Scientist: The target is zinc-containing ferredoxin-1 from Sulfurisphaera tokodaii: GIDPNYRTNRQVVGEHSGHKVYGPVEPPKVLGIHGTIVGVDFDLCIADGSCINACPVNVFQWYDTPGHPASEKKADPVNEQACIFCMACVNVCPVAAIDVKPP

The starting minibinder is: SEERRRLRKRVRRDAKALKNSYKYTRDYMSPEMRRLFVDHIKFMEKVLREDDEDGFREALIGMKEVIDLFLEERNQ

Modelled complex:
């Protein structure tokens, strides 16, 4: 599953859609962990979609990742600032790709 | 009906989400925000017991209002 300490163990190597990207990143096969409040390990995400369906505040949107071996789209935490820390997304992800940092 | 069952499923899931949110964030809430969360959770549970379609709609609208206030308080 996602490293629960990724925010300290990894370097920020980029940013998109208002959230940080934690490295390493070597597209298309190594995409890193996206988000700080709500983190999604893009290398674990299989595009299951349960997190999108469970989130009451619409943190996630699909993001195309052509050529990635686990899936060619990922649940990108574009609206992580809206998170209410319910942990629904963490609990429903079948590959444990999501971590949420409460305040 | 199909719509009632869809709304009931959403309210049940969202009530659980709101209860968990309260558990993880209550220590950082104002007393007024705590009251709003607790009162709305109780309302959602009541509506689920009554299994009323209009009640489900009211619960979802009210949840959005509580969440909007929560995020506004967090952004100050």
């Amino acid at each position: 599953g996602i490293d629960p300490n990724y925010r300290t163990n990894r370097q920020v190597v980029g940013e998109h859609s208002g959230h940080k990207v934690y490295g390493p990143v070597e597209p298309p096969k190594v995409l890193g962990i996206h988000g700080t409040i709500v983190g999604v390990d893009f290398d674990l995400c299989i595009a299951d979609g349960s997190c999108i369906n469970a989130c009451p505040v619409n943190v996630f949107q699909w993001y195309d990742t052509p050529g990635h071996p686990a899936s060619e789209k990922k649940a990108d935490p574009v609206n992580e600032q809206a998170c209410i820390f319910c942990m629904a997304c963490v609990n429903v992800c079948p590959v444990a790709a999501i971590d949420v940092k409460p305040p | 009906s199909e719509e009632r069952r869809r709304l009931r499923k959403r309210v049940r899931r969202d009530a659980k989400a709101l209860k968990n949110s309260y558990k993880y964030t209550r220590d950082y809430m104002s007393p007024e925000m705590r009251r709003l969360f607790v009162d709305h959770i109780k309302f959602m549970e009541k509506v689920l017991r009554e299994d009323d379609e209009d009640g489900f709609r009211e619960a979802l609208i009210g949840m959005k209002e509580v969440i909007d206030l929560f995020l506004e308080e967090r952004n100050q």

Colleague: Every structure and outcome here reflects a computational prediction of the interface, not a laboratory measurement.

Scientist: The binder's N75, in helix 3, has no steady target contact. Following N75->H, how does binding compare with the start?

Colleague: It is predicted to be better, so this variant becomes the parent sequence. H75 makes no steady contact either, so the contacts don't explain the gain.

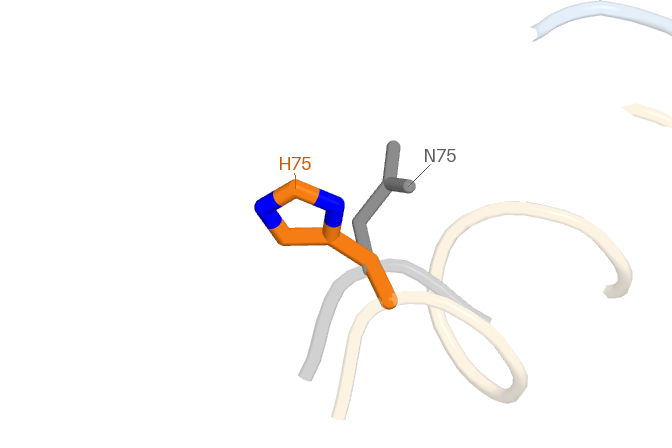
N75->H, with the old side chain gray and the new one orange; target residues, blue in close-ups, are too distant to appear here. In every panel, a dashed line is a polar contact in that particular model; only those that persist from model to model count as bonds in the text.

Scientist: In binder helix 1, R13 hydrogen-bonds to the target's N53 backbone and rests against A54. In helix 3, L71 touches target A82. Is binding enhanced by R13->A with L71->K?

Colleague: No, predicted binding is diminished. A13 loses its hold, K71 meets target V57 instead of A82, and the binder shifts, its I67 leaving target V57 and I84. Either the missing hydrogen bond or the charge at a nonpolar contact could be responsible.

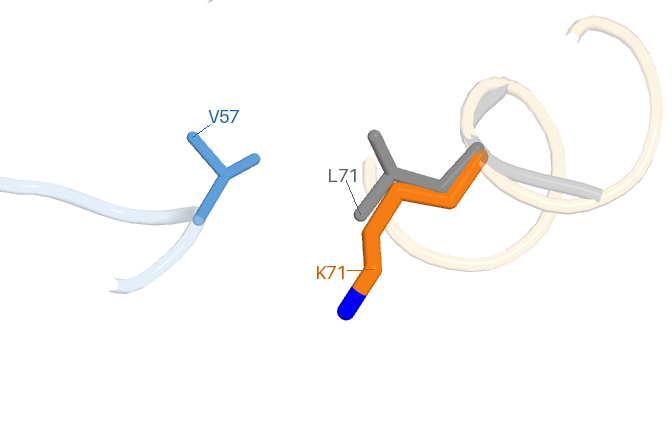
L71->K beside target V57, with the old binder overlaid on the new pose.

Scientist: If we make only L71->V, at that contact with target A82, do we lose affinity?

Colleague: Yes, predicted affinity falls, so L71 stays. Valine still touches A82, and binder H75 gains a hydrogen bond to target Q81, but leucine's longer reach may give a snugger fit.

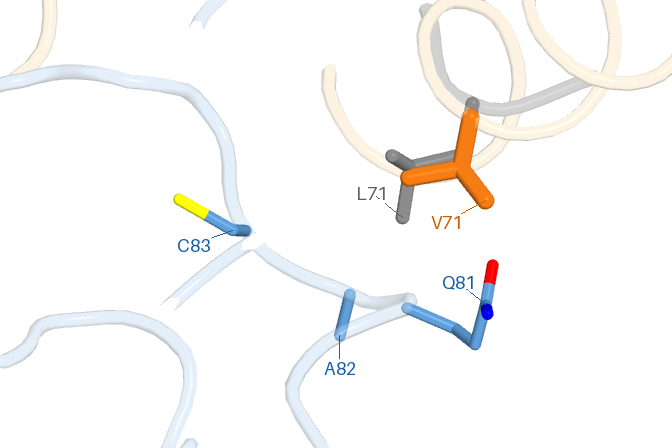
L71->V with target Q81, A82 and C83.

Scientist: Should I prioritize R13->K, where arginine meets target N53 and A54?

Colleague: There's no particular reason to; predicted binding is about the same, and R13 stays. Lysine loses A54 but keeps the N53 backbone bond, while binder H75 picks up contact with target Q81. Either long, positive donor seems to serve.

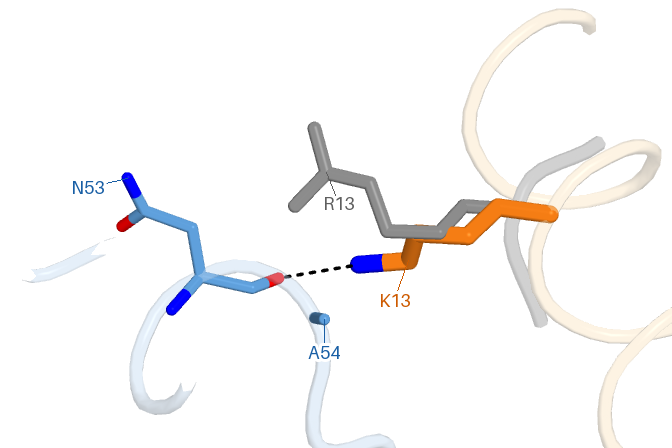
R13->K with target N53 and A54.

Scientist: The binder's Y24, in helix 1, lies against target M87, and its F70, in helix 3, against target I84 and F85. How does Y24->E with F70->Y compare with the parent sequence?

Colleague: It is predicted to bind worse. E24 still reaches M87, but Y70 only grazes I84 and F85. Binder N20 and R74 gain hydrogen bonds to the target backbone, apparently too little to compensate. Both mutations add polarity against hydrophobic side chains, so either could be costly.

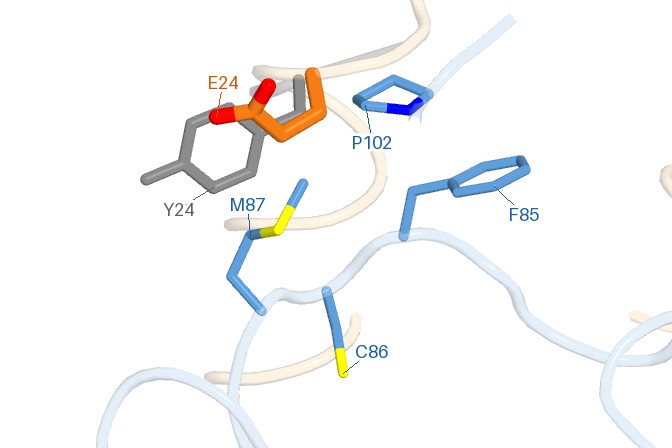
Y24->E with target F85, C86, M87 and P102.

Scientist: Binder R74, in helix 3, leans on target F85. Does R74->S enhance binding?

Colleague: No, modelled binding is essentially unaltered, and the parent sequence stands. Serine has no lasting contact, and binder F70 also loses F85, while H75 gains target Q81. Arginine's contribution may be modest, or offset by that new contact.

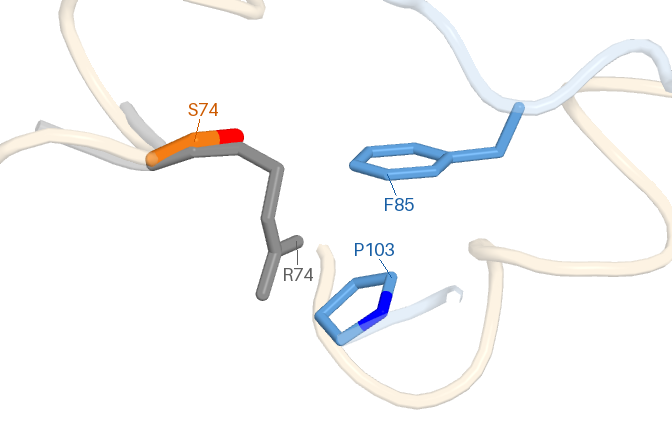
R74->S with target F85 and P103.

Scientist: T25 in binder helix 1 touches target F85, and M63 in helix 3 touches target P56. If we make T25->L and M63->I, do we lose affinity?

Colleague: Yes, computed affinity falls. L25 reaches target I84 as well as F85, but I63 loses P56. The binder moves, gaining hydrogen bonds to the target's C86 backbone while losing the one to N53. Isoleucine may lack methionine's reach, or the bulkier leucine may displace helix 1.

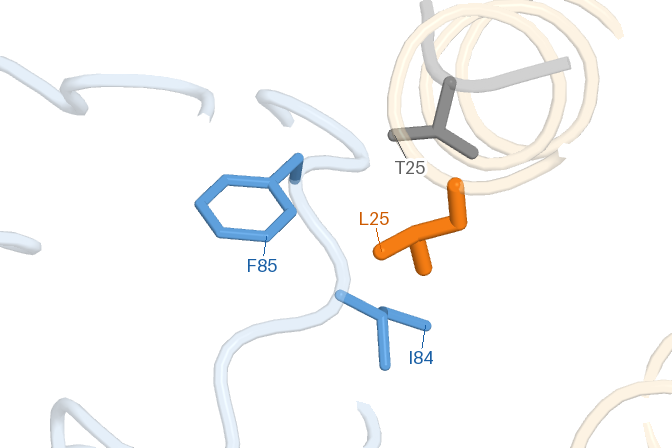
T25->L with target I84 and F85.

Scientist: Binder Y24 contacts target M87, and I67 in helix 3 contacts target V57 and I84. Should I prioritize Y24->M with I67->V?

Colleague: Yes, predicted binding rises, and both mutations join the parent sequence. M24 keeps M87 and adds target P102, while V67 retains both partners. Flexible methionine may fit this nonpolar patch better, though the smaller valine could also contribute.

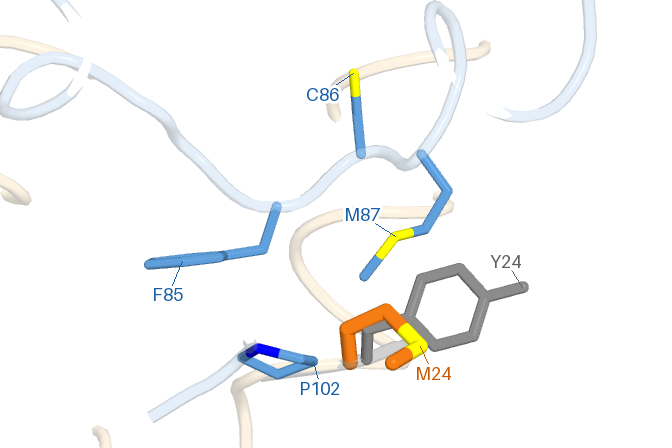
Y24->M with target F85, C86, M87 and P102.

Scientist: Binder T25 now touches target F85 and P103, and binder L71 still meets A82. Following T25->I and L71->H, how does binding compare?

Colleague: It is predicted to be comparable, so neither is kept. I25 holds the same partners, and H71 adds a hydrogen bond to the A82 backbone. However, binder F70 and R74 lose target F85, and F70 also loses I84, so gains and losses may cancel.

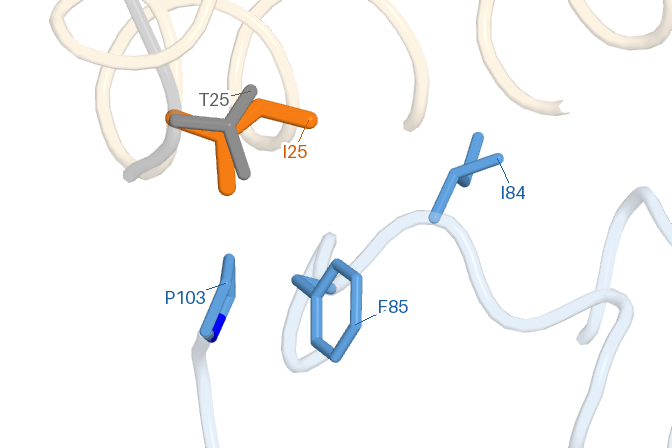
T25->I with target I84, F85 and P103.

Scientist: Binder H40, in helix 2, has no stable target contact, while R74 rests on target F85. Is binding enhanced by H40->E with R74->I?

Colleague: Yes, it is enhanced in the prediction, making this the parent sequence. E40 stays off the target, I74 sits against F85, and binder H75 hydrogen-bonds to the target's Q81 backbone, although binder T25 and V67 lose target P103 and V57, respectively. Isoleucine plausibly suits the aromatic ring, but an indirect effect of E40 can't be excluded.

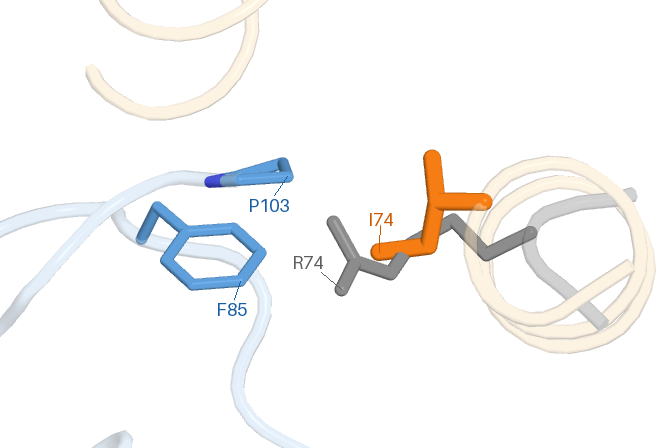
R74->I with target F85 and P103.

Scientist: Y28, in binder helix 1, lies against target P103 and hydrogen-bonds to its backbone, while H75 has that bond to Q81. If we make Y28->S and H75->R, do we lose affinity?

Colleague: No, affinity is expected to hold, though the parent sequence stays unchanged. Both new residues only brush their partners. Binder N20 gains a hydrogen bond to the target's C86 backbone and binder T25 regains P103, which may compensate.

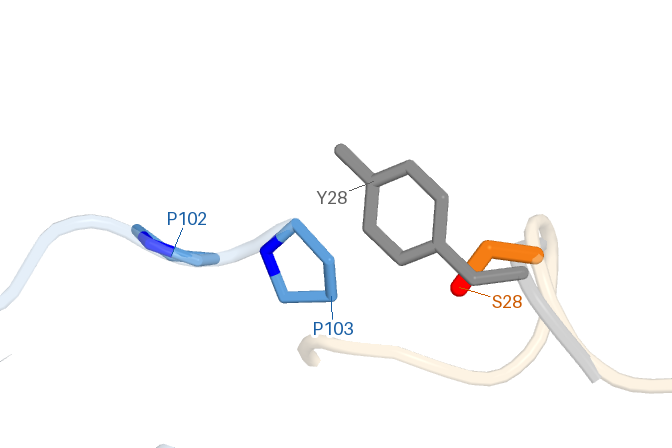
Y28->S with target P102 and P103.

Scientist: Binder D14, in helix 1, just grazes target P56. Should I prioritize D14->F?

Colleague: No, deprioritize it; predicted binding falls sharply. F14 settles against P56, but binder M63 loses that proline and binder S21 loses contact with target C86. The bulky ring may crowd out existing packing.

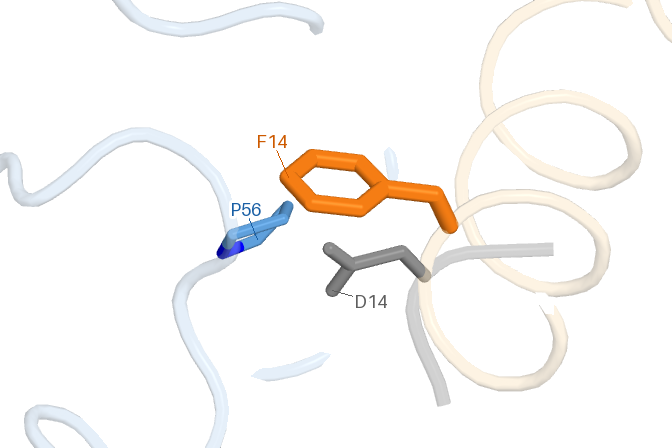
D14->F with target P56.

Scientist: Binder R13 bonds to the target's N53 backbone, with D14 at the edge of P56. How does R13->K with D14->E compare with the parent sequence?

Colleague: Computed binding is worse. K13 keeps the bond and adds target A54 and P56, E14 hardly reaches P56, and binder M63 again loses it. Since lysine alone is tolerated in an earlier parent sequence, the longer glutamate is the likelier cause, though it isn't isolated here.

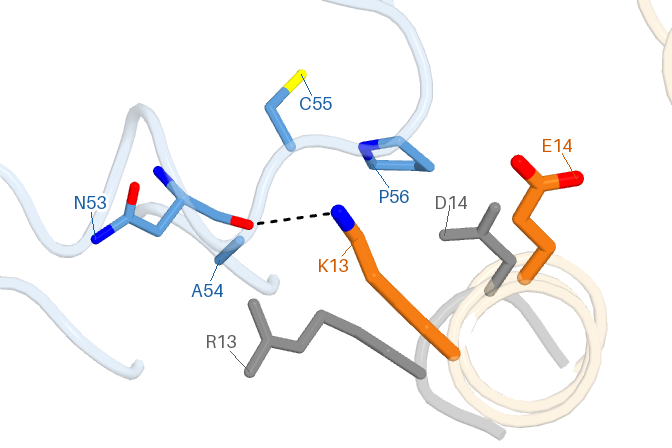
R13->K and D14->E with target N53, A54, C55 and P56.

Scientist: N20, in binder helix 1, touches target C86, and H75 bonds to the target's Q81 backbone. Does N20->Q with H75->R enhance binding?

Colleague: No, predicted binding is slightly diminished. Q20 keeps C86, and R75 keeps the bond while also lying against Q81. These contacts don't account for the dip.

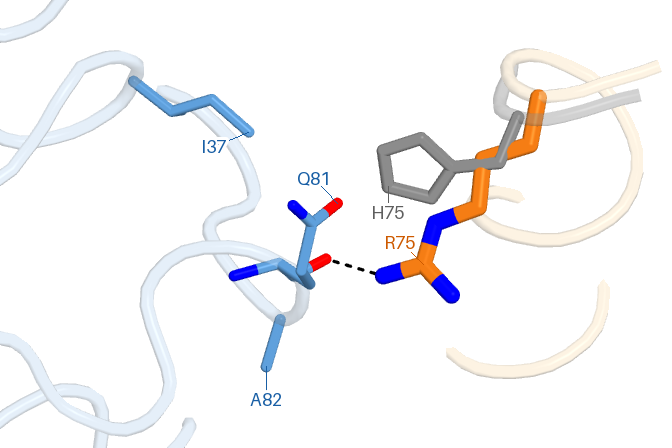
H75->R with target I37, Q81 and A82.

Scientist: Which design is best overall?

Colleague: The one carrying Y24->M, H40->E, I67->V, R74->I and N75->H. It is predicted to bind far better than the start, with a confidently modelled interface: SEERRRLRKRVRRDAKALKNSYKMTRDYMSPEMRRLFVDEIKFMEKVLREDDEDGFREALIGMKEVVDLFLEEIHQ

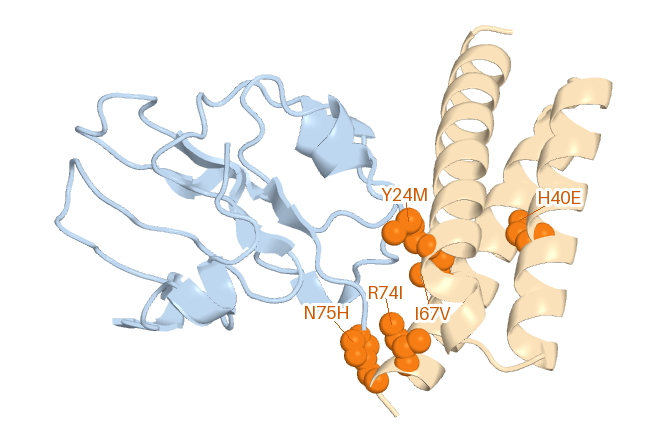
The final complex, with the target pale blue, the binder pale orange and side chains that differ from the start as orange spheres.

Scientist: What does this target want from a binder?

Colleague: The predictions favor mostly nonpolar contacts from binder helices 1 and 3 over the target's loops, around P56 and from I84 to M87. On helix 3, that means methionine at 63 for P56, valine at 67 for I84, phenylalanine at 70 for I84 and F85, and isoleucine at 74 for F85, plus leucine at 71 for nearby A82. On helix 1, compact A17, N20 and S21 cover target C86, while M24 and T25 meet target M87 and F85. Several of these preferences rest on paired mutations, and A17 and S21 are never varied.

The favored design also hydrogen-bonds to the target's backbone: a long, positive donor at 13 to N53, serine at 21 to I84, and, apparently more replaceable, tyrosine at 28 to P103 and histidine at 75 to Q81. The predictions argue against enlarging binder D14 or shortening L71 and, less certainly, against adding polarity at 24 and 70 or giving up M63's contact with target P56.